# Nanobody variants against a bacterial nuclease-like domain

An aromatic ring next to a positive charge marks this site: a tyrosine on one of the target's strands, followed directly by a loop arginine. The target is a bacterial Phage-Barnase-EndoU-ColicinE5/D-RelE like nuclease 2 domain-containing protein, possibly just one domain of it, and the binder is a 113-residue nanobody. All structures and binding outcomes here were computed rather than measured.

Target sequence: MDTVISVDGVPIRLTEERWFHIVENLDDMAGHYDDVLETVADPDLVLPGYRGSLIAVRNYGRKRYLFAIYRQVSCDDGFVITAYFDSKINRKRAIWKKT

Starting nanobody: DVQLQASGGGSVQAGGSLRLSCVASQNGFIPVMAGWYRQVPGSQRERVALIFVYGTFYAGSVEGRFTISRDNAKNSIYLQMNNLKPEDSAVYYCRALDDRDYWGQGTQVTVSS

The two are predicted to dock like this:
């Protein structure tokens, strides 16, 4: 299990159980464990998700954006729910952007 | 505790259509990700279609033929399956992911040539 600090200063956990579920169901995510952590810690932007979840987005080139979906449970705890690659991004919905 | 009930499977001739439904037992259940998976006995469960807030994904074998949708007011996700092929025969499972991972019991789809 690894933990990174979100743009809001909240520790976000990526558990081995959660990672195996991500890869099991999204096989193109295999080999991108560190990229998910990097995306949460240092995104290009953050989008709102459903029911207060957050989506960190980072550009990995070749029209590949990594979307890491996470939840902040408290100021001291959060966790990655899932992650995926997409070629399209809705920048206008961003609630946070890197300068 | 949320339960997913999948329905809409059945037998159909090649070229036909079916619409699968998956209903969550809890009102106001709006998962971060939802989708459909399928499994043929002796094989691994295969991703068919996923829906997120900002995007959808399709397996290459179903793109252009299948459409995933959701109706959050009815706590439901759907899979419209058109131009069905014998290769689409499988048990179809719905999935919803929030803080927890939820799976439906599956519904059988059988496509005859």
């Amino acid at each position: 299990m690894d933990t990174v600090i979100s743009v809001d200063g909240v520790p976000i956990r990526l558990t081995e159980e959660r990672w195996f579920h991500i890869v099991e169901n999204l096989d193109d995510m295999a080999g991108h464990y560190d990229d998910v952590l990097e995306t949460v810690a240092d995104p290009d932007l953050v989008l709102p998700g459903y029911r207060g979840s957050l989506i960190a987005v980072r550009n990995y080139g070749r029209k590949r954006y990594l979307f890491a979906i996470y939840r902040q449970v408290s100021c001291d705890d959060g966790f990655v729910i899932t992650a995926y690659f997409d070629s399209k991004i809705n920048r206008k919905r961003a609630i946070w952007k890197k300068t | 505790d949320v339960q997913l009930q999948a329905s809409g499977g059945g037998s159909v001739q090649a070229g036909g259509s079916l619409r699968l439904s998956c209903v969550a037992s809890q009102n106001g259940f709006i998962p971060v990700m939802a989708g459909w998976y399928r499994q043929v006995p002796g094989s691994q469960r295969e991703r068919v279609a996923l829906i997120f807030v900002y995007g959808t994904f399709y397996a290459g074998s179903v793109e252009g033929r299948f459409t995933i949708s959701r109706d959050n007011a009815k706590n439901s996700i759907y899979l419209q399956m058109n131009n069905l092929k014998p290769e689409d025969s499988a048990v179809y499972y719905c999935r919803a992911l929030d803080d927890r991972d939820y799976w439906g019991q599956g519904t059988q789809v059988t496509v005859s040539s």

Numbering is sequential along each chain, without an antibody scheme. In the starting model, the binder's CDR1 lay against that tyrosine and arginine, Y50 and R51. CDR2 covered a largely hydrophobic stretch of target strands, CDR3 reached target R18 and R71, and the framework met target N25 and L26. Each variant was made from the best design so far, the incumbent, and compared with it.

## 1. D101E

With D101E in CDR3, predicted binding stayed about where it was. The aspartate had only grazed target H21. The longer glutamate brushed both H21 and N25, while binder Y37 lost contact with N25. Keeping the charge and adding reach seemed to matter little at this edge, and D101 stayed.

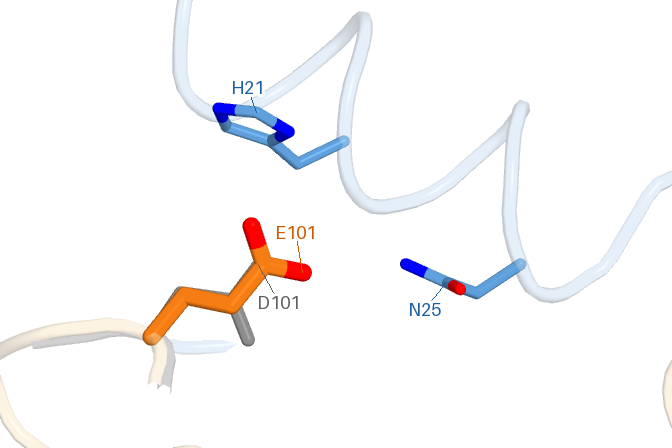
D101E near target H21 and N25, with the old side chain gray, the new one orange and target residues blue. Each close-up shows one of several predicted models, with close polar atoms joined by dashes; the text counts only contacts that most of the models share.

## 2. I30F

In the I30F variant, predicted recognition of the target improved. This CDR1 residue lay against target Y50 and R51 both before and after, and a flat ring may have suited their surfaces better than branched isoleucine. Binder N72 gained a hydrogen bond to Y50, although binder Y37 and F52 parted from target N25 and I69, respectively. F30 was carried forward.

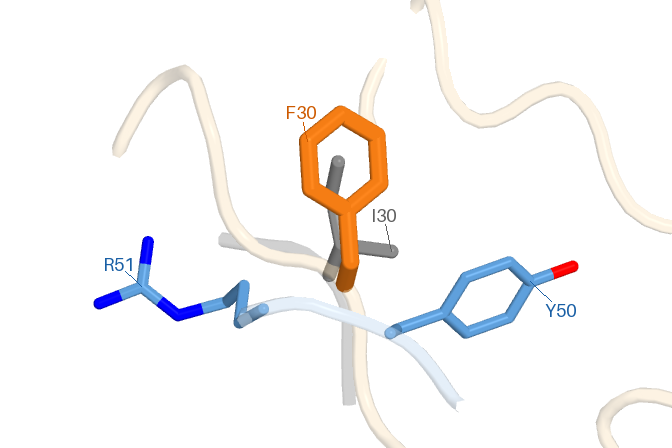
I30F beside target Y50 and R51.

## 3. D99G

D99G, in CDR3, brought a large drop in predicted binding. The aspartate had formed a salt bridge with target R71, rested against R71 and F79, and made a backbone hydrogen bond to R18. With glycine, no reliable bound arrangement emerged. Removing the charge and loosening the loop could both have contributed. D99 was retained.

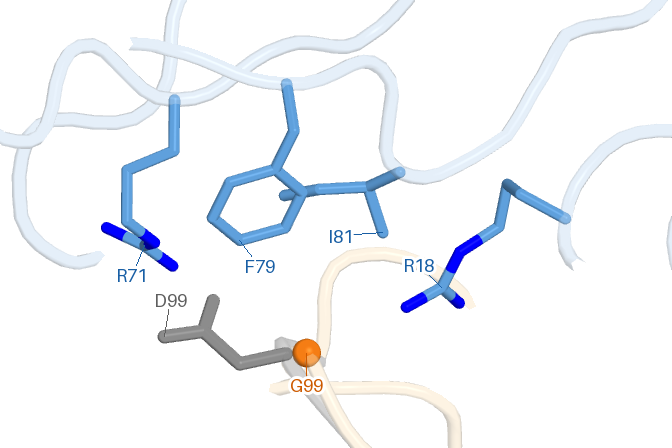
D99G laid onto the earlier design's pose, with target R18, R71, F79 and I81.

## 4. V32T and D101W

When it came to V32T with D101W, predicted binding got far worse. V32 in CDR1 had nestled against target I69 and I81, while D101 skimmed H21. The variant could not be placed confidently on the target. Threonine may have brought a hydroxyl into a greasy patch, or tryptophan may have crowded the edge, but the effects could not be separated. Neither change was kept.

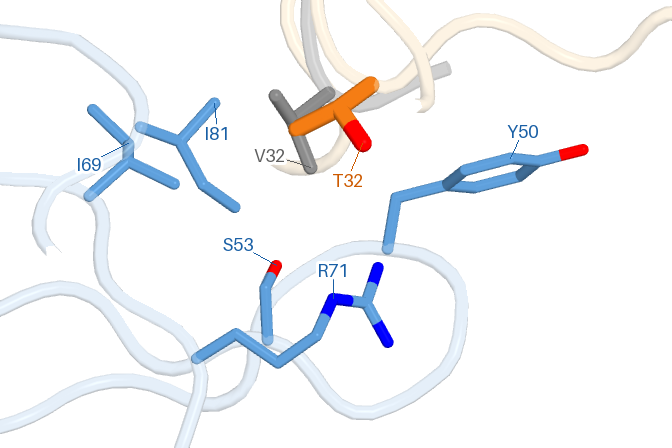
V32T among target Y50, S53, I69, R71 and I81.

## 5. F30R and R100Y

The variant combining F30R and R100Y was predicted to recognize the target better than the incumbent. R30 kept the contacts with target Y50 and R51, plausibly because arginine also has a flat group that can stack. In CDR3, R100 had made no lasting contact, whereas Y100 lightly touched target R18.

Binder D98 gained a backbone hydrogen bond to R18, while the binder's N72 lost its bond to Y50 and its L97 left target I81. Neither change could be credited alone, and both were carried forward.

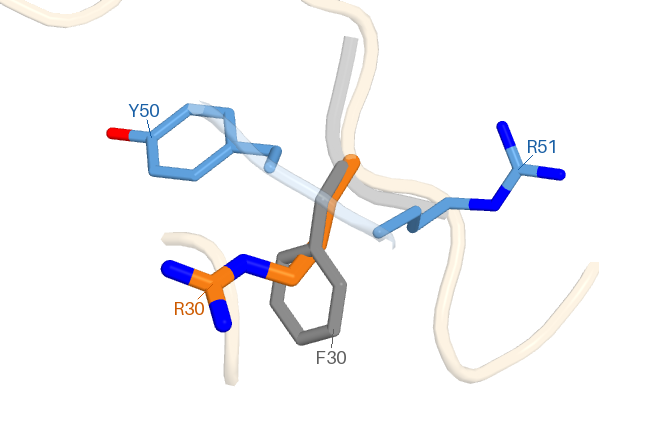
F30R beside target Y50 and R51.

## 6. V32L and Y54L

Predicted binding fell sharply for V32L with Y54L. Y54 in CDR2 had lain against target L47, P48, I55 and R93, hydrogen bonding to R93 and the P48 backbone. Leucine could supply neither that ring nor its hydroxyl, and at position 32 it added bulk beside target I69 and I81. Either might explain why the complex became uncertain. The incumbent stood.

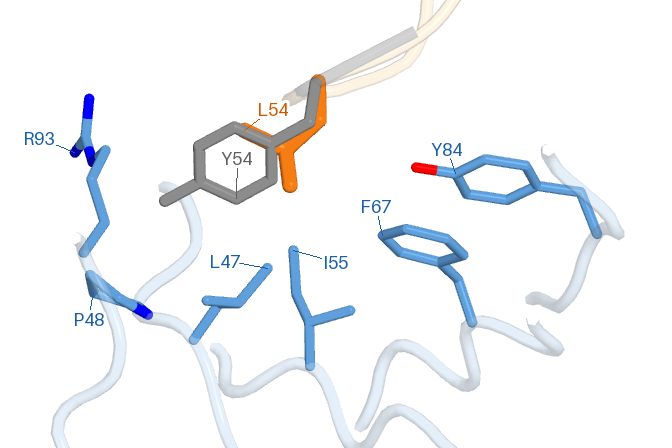
Y54L laid onto the earlier design's pose, with target L47, P48, I55, F67, Y84 and R93.

## 7. R30E

With R30E, binding was predicted to get far worse. Glutamate still touched target Y50 and R51, and the only contact lost was between binder V53 and target G49. An acid might seem a natural partner for R51, yet no salt bridge appeared. The contacts did not explain a loss this large. R30 stayed.

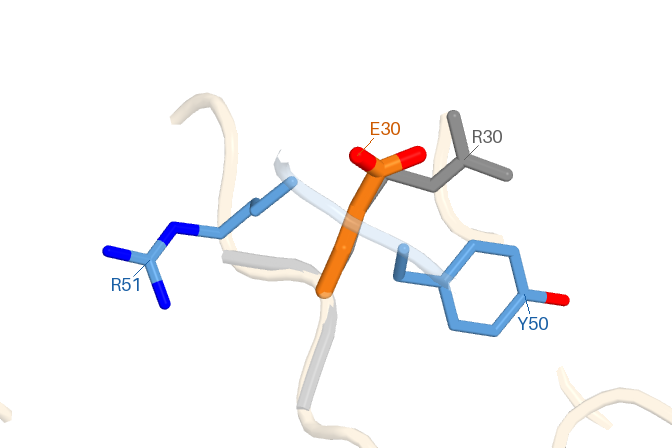
R30E beside target Y50 and R51.

## 8. R30Y and D101Q

In the variant with R30Y and D101Q, predicted recognition was much poorer than in the incumbent. Y30 remained against target Y50 and R51, and binder N72 regained its hydrogen bond to Y50. Q101 turned a glancing touch on target H21 into close contact and a hydrogen bond. These apparent gains left the result unexplained, and both changes were dropped.

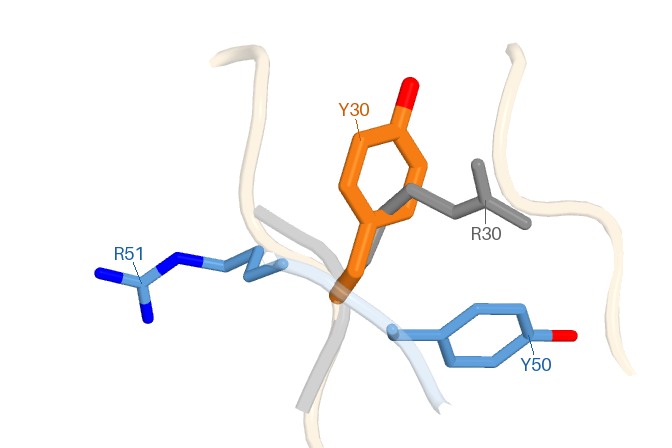
R30Y beside target Y50 and R51.

## 9. V53I

V53I, in CDR2, caused a large decrease in predicted binding. Isoleucine met the same target residues as valine: G49, Y50 and I55. The contacts showed no cause, though a snug fit against the strand might have left no room for another carbon. V53 was retained.

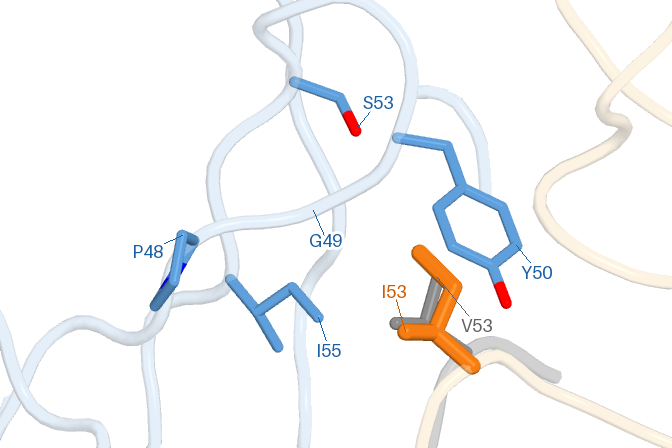
V53I among target P48, G49, Y50, S53 and I55.

## 10. D98S and D99Y

As for D98S with D99Y, predicted binding got much worse. Binder D98 had formed salt bridges with target R51 and R71, D99 had paired with R71, and both had made backbone hydrogen bonds to R18. The variant had no dependable binding pose. Together with D99G, this suggested that the arginine-rich patch needed negative charge, though D98's share was not isolated. Both aspartates stayed.

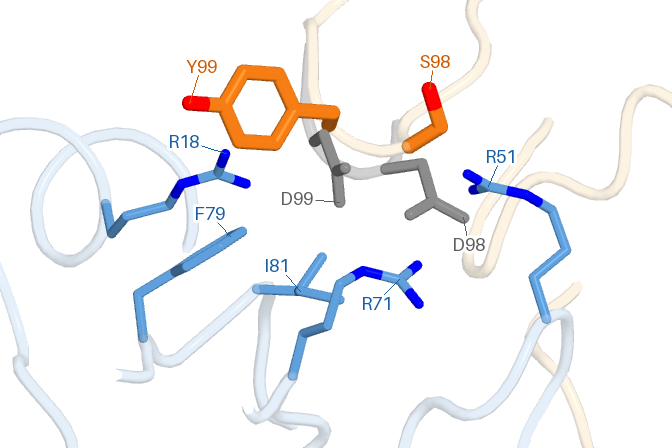
D99Y and D98S laid onto the earlier design's pose, with target R18, R51, R71, F79 and I81.

## 11. G55A

In the G55A variant, predicted recognition was greatly improved over the incumbent. This CDR2 glycine had only skimmed target Y84 and D86, whereas alanine settled against Y84. Binder F52 also gained contact with target L26, and binder F57 with Y84. The methyl group may have filled a small gap and steadied the loop, helping the neighbouring rings to seat. A55 was carried forward.

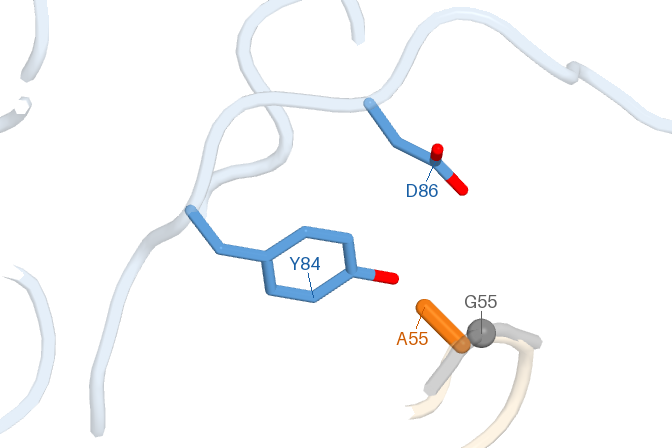
G55A beside target Y84 and D86.

## 12. F57Y

F57Y lowered predicted binding. The phenylalanine, at the end of CDR2, had touched both target L26 and Y84, but tyrosine kept only L26. Its hydroxyl gained no hydrogen bond and may have nudged the ring away from Y84. F57 stayed.

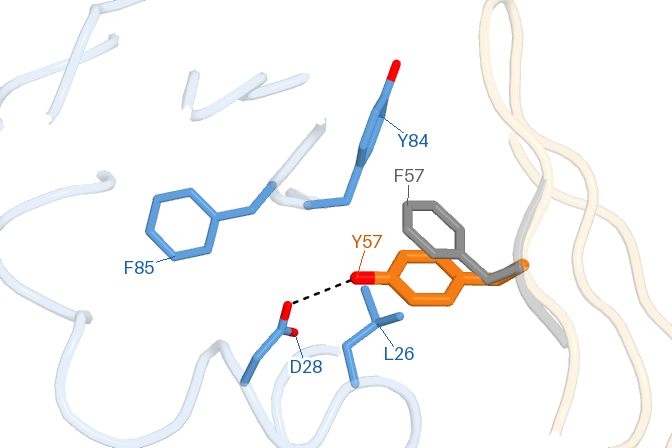
F57Y among target L26, D28, Y84 and F85.

## 13. L50K

With the binder's L50K change, predicted binding got far worse. Leucine had made a hydrophobic contact with target L26, which lysine traded for a hydrogen bond to the target's N25 backbone. That bond was probably poor compensation for losing the packing and bringing a charge into a nonpolar spot. L50 was retained.

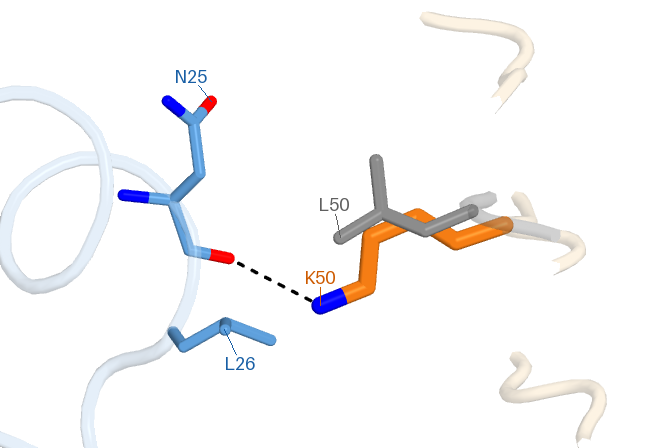
L50K beside target N25 and L26.

## 14. V32A

In the V32A variant, predicted recognition roughly equalled the incumbent's. Alanine kept target I81 but no longer reached I69, which binder F52 picked up while leaving target L26. Binder D99 gained a salt bridge with target R51, and binder V53 lost target G49 and I55. The interface appeared to absorb the smaller side chain by rearranging. With no clear gain, V32 stayed.

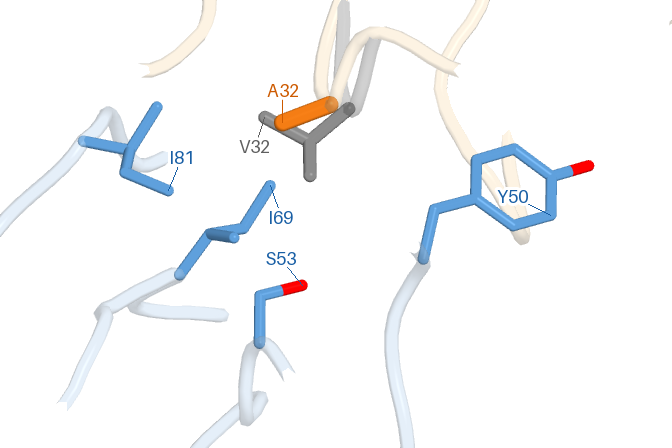
V32A among target Y50, S53, I69 and I81.

## 15. R30F and P31M

R30F with P31M produced a steep fall in predicted binding. F30 kept target Y50 and R51, M31 only brushed Y50 as proline had, and binder F52 lost target L26. Phenylalanine had helped earlier, but against isoleucine and in a different background. Losing proline's restraint on CDR1 was a possible cause, though neither change was isolated. Both were dropped.

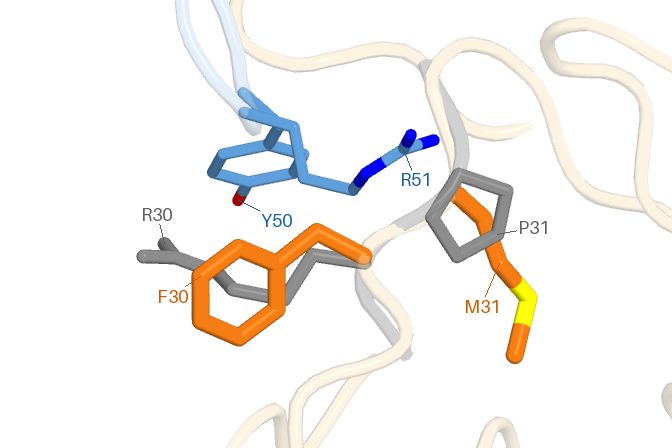
R30F and P31M beside target Y50 and R51.

## 16. R95L and D98W

For R95L with D98W, both in CDR3, predicted binding got worse. R95 had hydrogen bonded to target H21 and N25, whereas leucine merely grazed N25. W98 leaned on target R51 but gave up the salt bridges to R51 and R71 and the backbone bond to R18.

Binder L97 gained target I81 and T82, and binder D101 bonded to H21, while binder F52 lost T82 and V53 lost G49 and I55. The new contacts apparently did not repay the losses, and the incumbent stood.

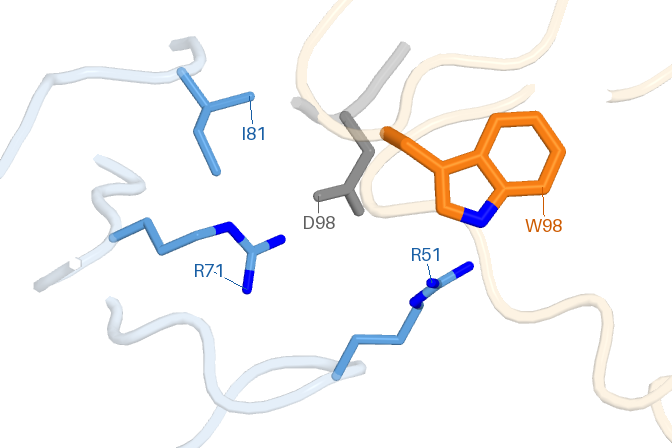
D98W among target R51, R71 and I81.

## The resulting design

The best design overall was variant 11, which differed from the start by I30R, G55A and R100Y. It was predicted to bind far better than the starting nanobody, with a confidently modelled interface.

Final nanobody: DVQLQASGGGSVQAGGSLRLSCVASQNGFRPVMAGWYRQVPGSQRERVALIFVYATFYAGSVEGRFTISRDNAKNSIYLQMNNLKPEDSAVYYCRALDDYDYWGQGTQVTVSS

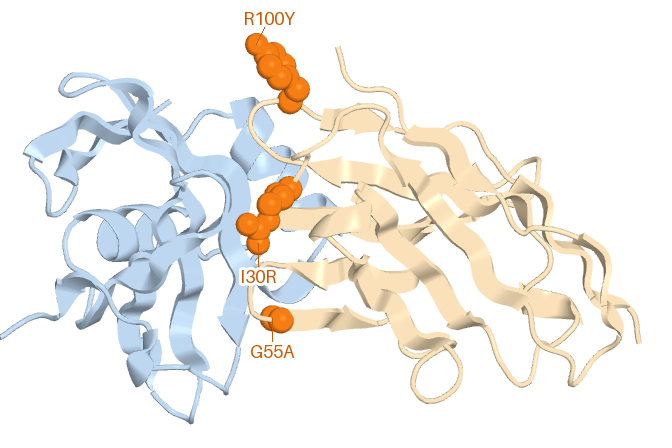
The whole final complex, with the target pale blue, the binder pale orange and side chains that differ from the start as orange spheres.

## What the target wanted

The predictions favored a closely fitted, mostly hydrophobic CDR2. Binder L50, F52, A55 and F57 covered target L26 and Y84 between them, while V53 fitted against target G49, Y50 and I55. Alanine at 55 gave the largest isolated gain. Lysine at 50, isoleucine at 53 and tyrosine at 57 were all changes to avoid. Y54 supplied both a ring and hydrogen bonds near target P48 and R93, though it was never changed alone.

In CDR3, the predictions favored acids facing target R51 and R71, most clearly D99, with D98 beside it and R95 bonding to target H21 and N25. Every variant that removed either aspartate fared worse.

In CDR1, they favored R30 against target Y50 and R51, adopted together with Y100, and strongly disfavored glutamate there. Valine and alanine both served at 32, and P31 was safest left in place. Extra hydrogen bonds were no guarantee of better predicted binding: the favored design combined side chains sized to the strand surface with acids placed at the target's arginines.